A small helical surface that mixes exposed glycines and methionines with charged side chains poses a double problem: an antibody must cover the nonpolar patches while finding partners for the polar groups it buries. The target here comes from embryonic polyadenylate-binding protein of green plants.

Target sequence: MMIGERLYPQVAELQPELAGKITGMLLEMDNAELLMLLESSEALVSKVDEAIAVLKQHNVIPEAIAA

Starting antibody Fv: VH: QVQLVQSGAEVKKPGSSVKVSCKASGGTFGDSSLSWVRQAPGQGLEWMGWILYFAGFANYAQKFQGRVIITADESSNTAYMELNSLKSEDTAVYYCAKKGKYRTGGKITLRRRGMDIWGQGTMVTVSS VL: DIVLTQTPLSLPVSLGDQASISCRSSQSSLLLYGEDLLHWYLQKPGQSPKLLIYKVSNRFSGVPDRFSGSGSGTDFTLKISRVEAEDLGVYFCSQADGLPAITFGAGTKLELK

The two are predicted to dock like this:
């Protein structure tokens, strides 16, 4: 099973409306980092929060939808 | 290994829509994004959006938001790009493109590369 | 939105010349990853674009060593040490911004004098 297929449902649990965009962002990471995210819920939550902060900072999501 | 095979050329009238297909042959789309890129005659490349095929999630360039719909059909191993409300300036070759798989030193390195797999292109001509 | 400015837009050469193409980005890429996702493509007449250089300086498989890429941040260069006939065509730079969108430069046509 591909890393993206495993990652997407877990991101969707955290951010249903942004799951596709955030998964697309995270899939640019190296395989080793992605495998760590799949094995640690705390690491995944932290990285998803980081991705949201980046999207807000660059006005990709100008509303506080994910808040 | 995987090849992207696109549907044939189309001639359309202004105001109509076009739907171009992109089929993965000899493999799957995988988990990398599949992009749609167009090129008007004598002009440069213009990114329209991408889709995560496995998730059916599309992300669009702002210029095309509201006019383009990118979709995936899991049963046929095919992605589609539909462009609505066609104008003469939409006359272009439309490509689908994605990142392929890549080995470095016995490891698979799939991330942070450009698009090395391109479809053959689909000419769409919009004229009266 | 990133803007990529390529110079020159047309580059007339003789075979055997050195060629240099510039790509300047309005914004450095990478917000989450900390590296430049700038790529170079070559499009020959009647063909789809082909990946030439990825991540600034990495030659794609089968690309001759006369091609080299360099740069960082917002300023990037593609060099061809000795132009051959097969190198003629249009060169595009491309940048992925990590948000994640893709931008192309307007292209540089490498053509015979």
């Amino acid at each position: 099973m591909m890393i993206g297929e495993r990652l997407y449902p877990q991101v969707a649990e955290l951010q249903p409306e942004l799951a596709g965009k955030i998964t697309g962002m995270l899939l640019e990471m190296d395989n080793a980092e992605l495998l760590m995210l799949l094995e640690s819920s705390e690491a995944l939550v932290s990285k998803v929060d980081e991705a949201i902060a980046v999207l807000k900072q660059h006005n990709v999501i100008p509303e506080a939808i994910a808040a | 290994q995987v090849q992207l095979v696109q549907s044939g050329a189309e001639v359309k009238k202004p105001g109509s829509s076009v739907k171009v297909s992109c089929k993965a042959s000899g493999g799957t789309f995988g988990d990398s994004s599949l992009s749609w890129v167009r090129q008007a005659p004598g002009q440069g490349l213009e990114w329209m959006g991408w889709i995560l095929y496995f998730a059916g999630f599309a992300n669009y360039a702002q210029k095309f938001q509201g006019r383009v719909i990118i979709t995936a059909d899991e049963s046929s191993n095919t992605a589609y790009m539909e462009l609505n409300s066609l104008k003469s300036e939409d006359t272009a070759v439309y490509y689908c493109a994605k990142k392929g798989k890549y080995r470095t030193g016995g490891k698979i390195t799939l991330r942070r590369r450009g698009m090395d797999i391109w479809g053959q292109g689909t000419m769409v001509t919009v004229s009266s | 939105d990133i803007v990529l400015t390529q110079t020159p837009l047309s580059l007339p050469v003789s075979l055997g010349d050195q060629a240099s193409i510039s790509c300047r980005s309005s914004q450095s890429s990478l917000l989450l990853y900390g590296e430049d996702l700038l790529h170079w493509y070559l499009q020959k007449p009647g063909q789809s674009p082909k990946l030439l250089i990825y991540k600034v300086s990495n030659r794609f498989s089968g690309v001759p060593d006369r091609f080299s890429g360099s740069g960082s941040g917002t300023d990037f260069t593609l060099k061809i040490s000795r132009v051959e006939a097969e190198d003629l065509g249009v060169y595009f730079c491309s940048q992925a911004d990590g948000l994640p969108a893709i931008t192309f430069g307007a292209g540089t046509k490498l053509e015979l004098k």

All structures and binding outcomes below are computed predictions, not measured results. Residues are numbered sequentially along each chain, not by an antibody convention.

The first mutant combines heavy-chain F54->Q with light-chain Y33->M and P100->W, and ranks far lower than the start. Originally, F54 lies against target G4, E5, Y8 and L27, while Y33 and P100 both meet target M25, Y33 also hydrogen-bonding to its backbone. The mutant cannot be placed reliably. Lost aromatic packing or crowding by tryptophan could be responsible.

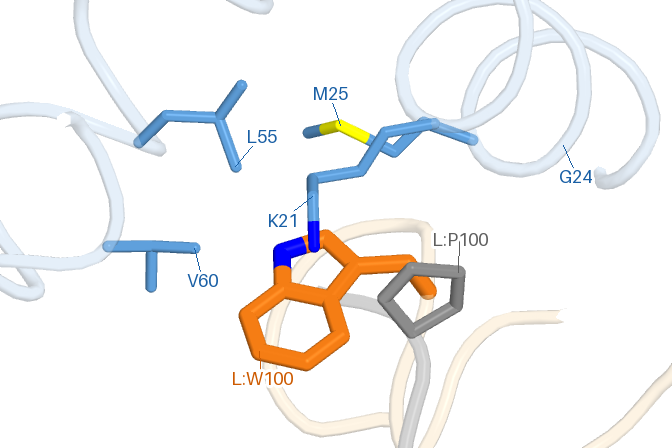
Light-chain P100->W near target K21, G24, M25, L55 and V60, with the old side chain gray, the new orange and the target blue. Throughout, dashed lines are the polar contacts of just the one model drawn; the text follows the consensus of the predictions, so the two can differ.

Heavy-chain F57->Y and R113->S with light-chain P100->A are predicted to improve binding. Y57 keeps the packing against target G20 and K21, position 113 has no lasting contact either way, and A100 only grazes target M25. Elsewhere, heavy-chain L52 gains target G24, heavy-chain Y102 bonds to target N31, and light-chain L99 reaches target V54. No single replacement can take the credit, and all three enter the running best.

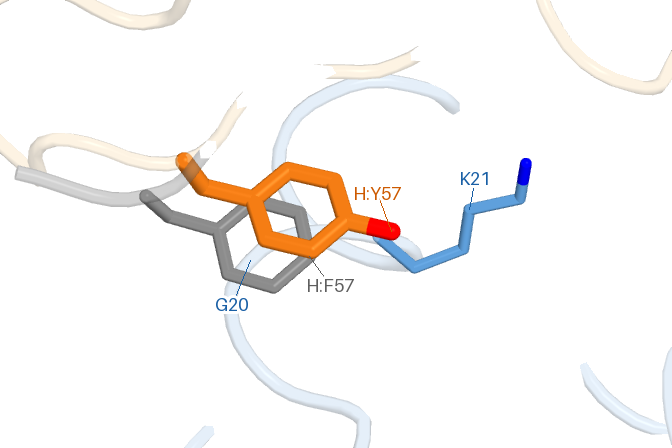
Heavy-chain F57->Y beside target G20 and K21.

Heavy-chain L110->Y is predicted to be harmless but no help. Leucine rests against target N31, whereas tyrosine only brushes it, and the bond from heavy-chain Y102 to N31 disappears. These contacts seem to matter little, and leucine stays.

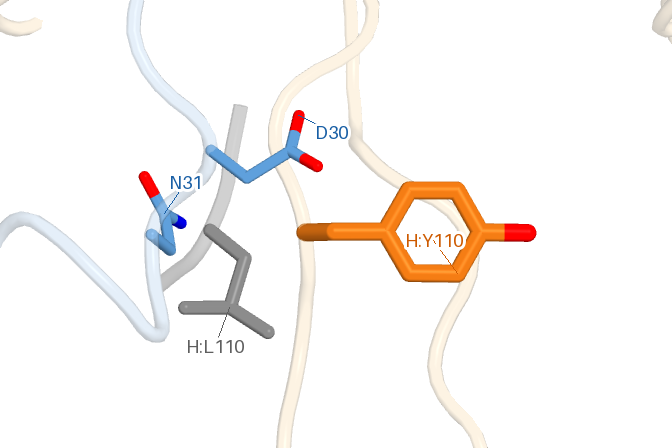
Heavy-chain L110->Y near target D30 and N31, with the old binder overlaid on the new pose.

Heavy-chain K107->S ranks about level with the running best. A glancing contact with target M1 becomes a hydrogen bond between backbones, evidently without enough benefit for serine to be kept.

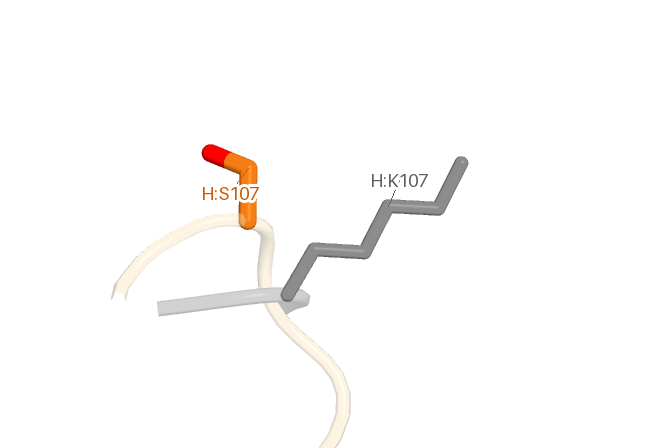
Heavy-chain K107->S, with no target residue close enough to draw.

Heavy-chain T28->P, Y57->E and R111->Q together are disfavored by the calculation. P28 loses a faint contact with target M2. E57 hydrogen-bonds to target Y8 and G20 but leaves K21. Q111 keeps bonds to target L27 and N31, yet loses the one to M29 and a second to N31. New hydrogen bonds need not repay the contacts they displace.

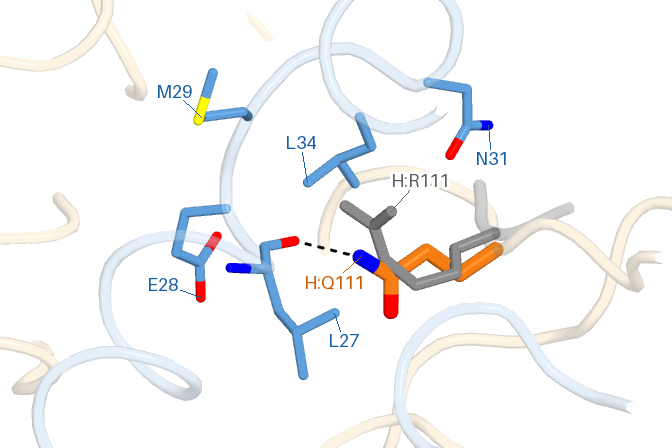
Heavy-chain R111->Q among target L27, E28, M29, N31 and L34.

With heavy-chain D31->T and L110->F plus light-chain L99->I, the mutant is far inferior by the score. D31 hydrogen-bonds to the backbone of target I3 and G4, and threonine does not. F110 still meets target N31, while I99 gives up target V54 and gains a bond to K21. Aspartate suits the exposed amides at a helix's start, so losing that cap is a plausible cause, though not an isolated one.

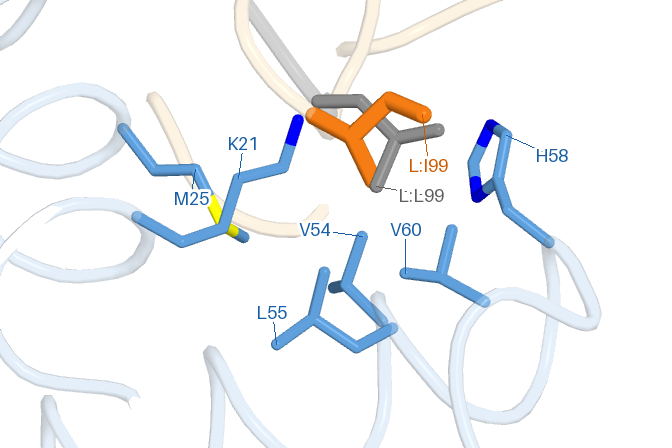
Light-chain L99->I near target K21, M25, V54, L55, H58 and V60.

Heavy-chain L52->D is predicted to impair binding severely. Leucine covers target T23 and G24, and with aspartate no trustworthy arrangement of the complex emerges. The likely reason is the cost of stripping water from a charge where a nonpolar group used to fit.

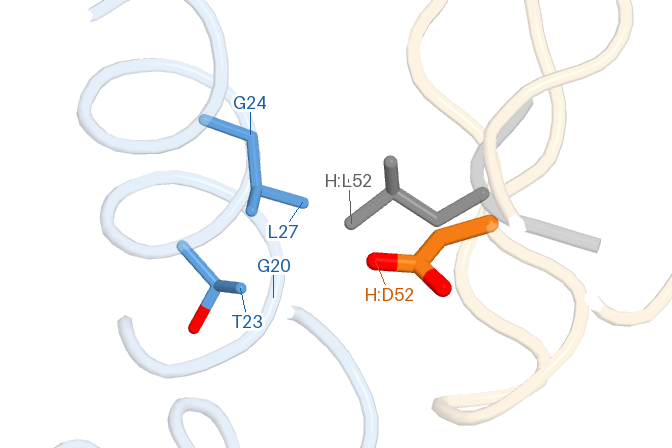
Heavy-chain L52->D near target G20, T23, G24 and L27.

Heavy-chain Y57->M ranks far lower. Both side chains touch target G20 and K21, so the contacts alone do not explain the drop. A flat, rigid ring may cover the exposed glycine better than a flexible chain does.

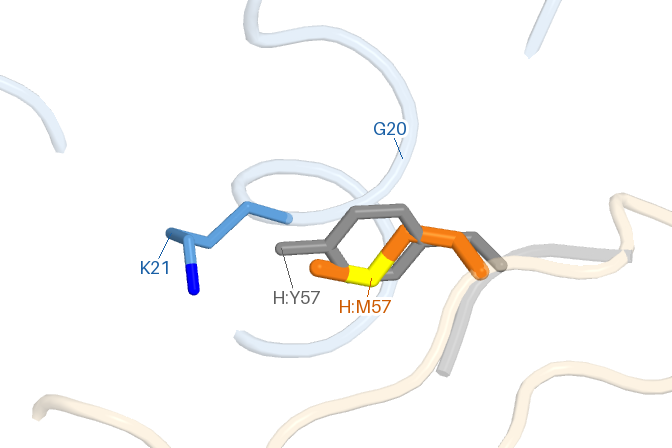
Heavy-chain Y57->M beside target G20 and K21.

Heavy-chain K99->F is predicted to be harmful. Lysine forms a salt bridge with target E28, which phenylalanine hardly reaches, and heavy-chain R111 also loses its bond to the target M29 backbone. This single replacement suggests that the glutamate needs its positive partner.

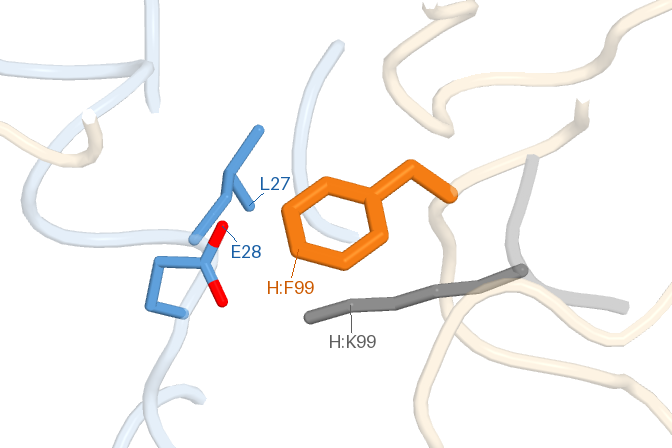
Heavy-chain K99->F beside target L27 and E28.

The mutant carrying heavy-chain D31->F and F54->K with light-chain Y33->F is inferior by the score. F31 abandons the helix cap and takes over the patch of target G4, E5 and Y8 that F54 covered, while K54 pairs with E5. F33, lacking a hydroxyl, loses its bond and packing to target M25. The new salt bridge and relocated ring apparently fail to make up the losses.

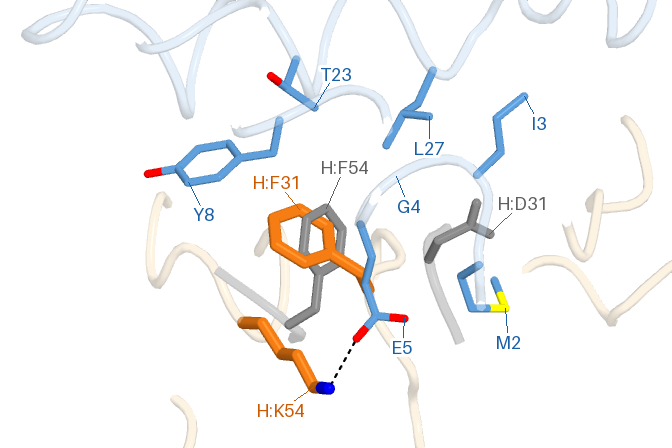
Heavy-chain D31->F and F54->K near target M2, I3, G4, E5 and Y8.

Heavy-chain S33->Q is favored by the calculation. Serine scarcely reaches target E28, but the longer glutamine hydrogen-bonds to both E28 and the backbone of target G24. It probably helps by satisfying polar groups within the interface while leaving neighboring contacts intact. Q33 joins the running best.

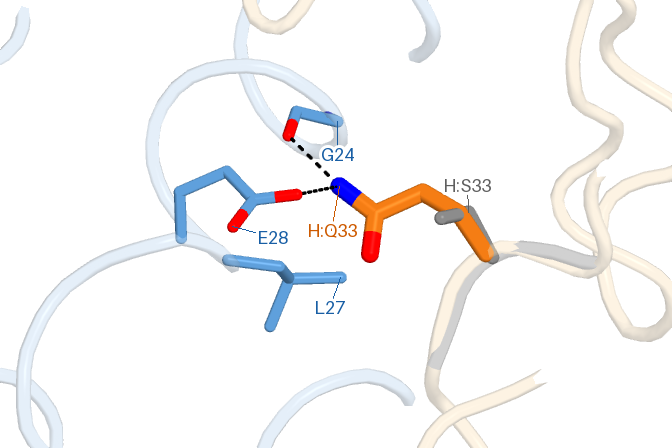
Heavy-chain S33->Q near target G24, L27 and E28.

Heavy-chain T109->S and L110->Y with light-chain G98->I rank lower than this new running best. S109 retains the backbone bond to target M1 but loses packing against M2. Y110 spreads onto target I3 and L35, and I98 settles against target V54 and H58. Why the added packing falls short is unclear, though losing the threonine methyl or glycine's flexibility could contribute.

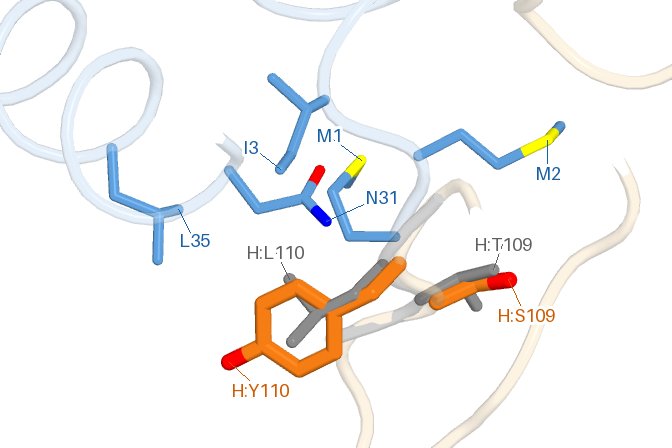
Heavy-chain L110->Y and T109->S near target M1, M2, I3, N31 and L35.

Heavy-chain Y57->D is predicted to impair binding. Aspartate still touches target G20 but loses K21, forming no salt bridge despite the opposite charges. This lysine appears to serve position 57 as a surface for a ring to lie against.

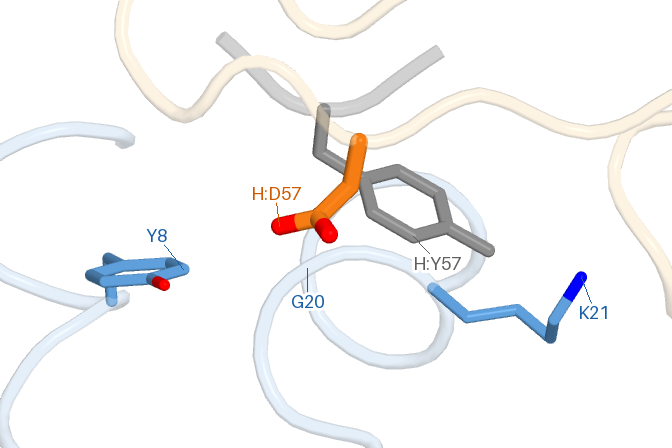
Heavy-chain Y57->D near target Y8, G20 and K21.

Heavy-chain K107->S, now in the presence of Q33, again leaves the ranking essentially unchanged. Lysine and serine make the same bond to target M1, which involves only backbone atoms. Lysine stays.

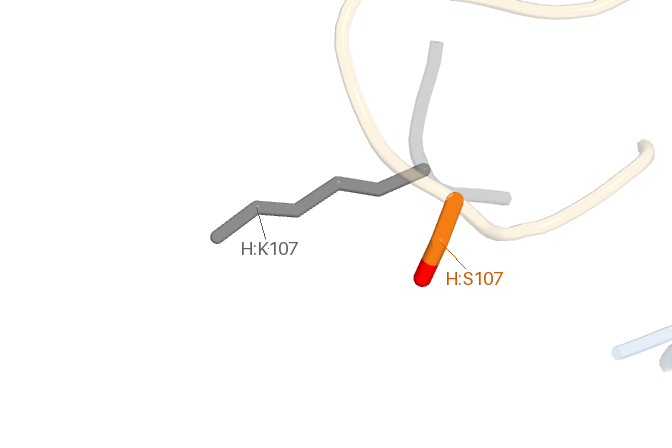
Heavy-chain K107->S, with no target residue within drawing range.

Heavy-chain F54->M, K99->Y and I108->S together are strongly disfavored by the calculation. M54 keeps the ring's neighbors, Y99 exchanges the salt bridge to target E28 for a hydrogen bond and packing, and S108 lets go of target M1 and L35. The backbone bonds from heavy-chain K107 and T109 to M1 vanish too, so several losses may add up.

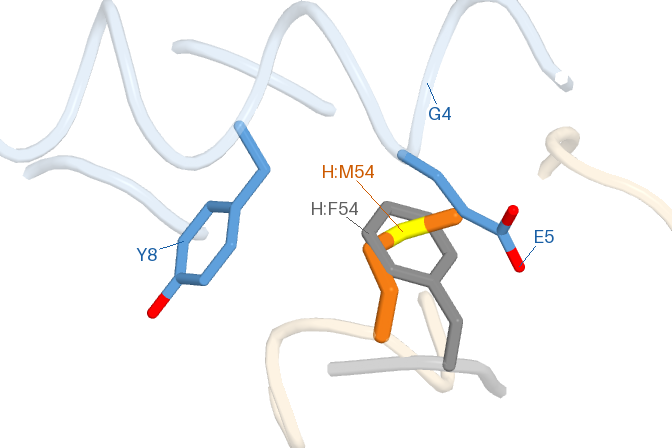
Heavy-chain F54->M beside target G4, E5 and Y8.

The best design overall carries heavy-chain S33->Q, F57->Y and R113->S with light-chain P100->A. It ranks far higher than the start, and its interface is predicted with confidence.

Final sequence: VH: QVQLVQSGAEVKKPGSSVKVSCKASGGTFGDSQLSWVRQAPGQGLEWMGWILYFAGYANYAQKFQGRVIITADESSNTAYMELNSLKSEDTAVYYCAKKGKYRTGGKITLRRSGMDIWGQGTMVTVSS VL: DIVLTQTPLSLPVSLGDQASISCRSSQSSLLLYGEDLLHWYLQKPGQSPKLLIYKVSNRFSGVPDRFSGSGSGTDFTLKISRVEAEDLGVYFCSQADGLAAITFGAGTKLELK

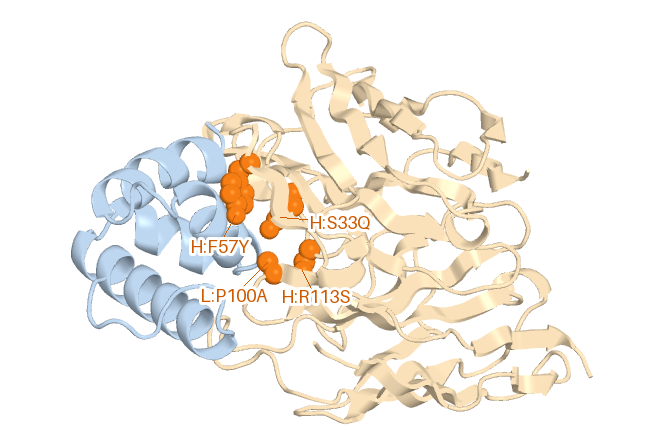
The final complex, with the target pale blue, the binder pale orange and side chains that differ from the start as orange spheres.

Against this target, the predictions favor nonpolar cover for the helix running through G20 and G24: leucine at heavy-chain 52 and an aromatic ring at heavy-chain 57. Target E28 is best served by a positive charge at heavy-chain 99 and a long, neutral hydrogen-bond donor at heavy-chain 33. Single replacements support each of these preferences.

With less certainty, because the evidence comes from combined replacements, the predictions also favor keeping the heavy-chain D31 helix cap, the heavy-chain F54 ring, the light-chain Y33 hydroxyl at target M25, and the hydrophobic contacts of heavy-chain I108 and light-chain L99. Heavy-chain 107 and 110 tolerate the single replacements tried, without gain. The predictions warn against placing an acid on the nonpolar cover, removing the ring at heavy-chain 57, and giving up the salt bridge to target E28.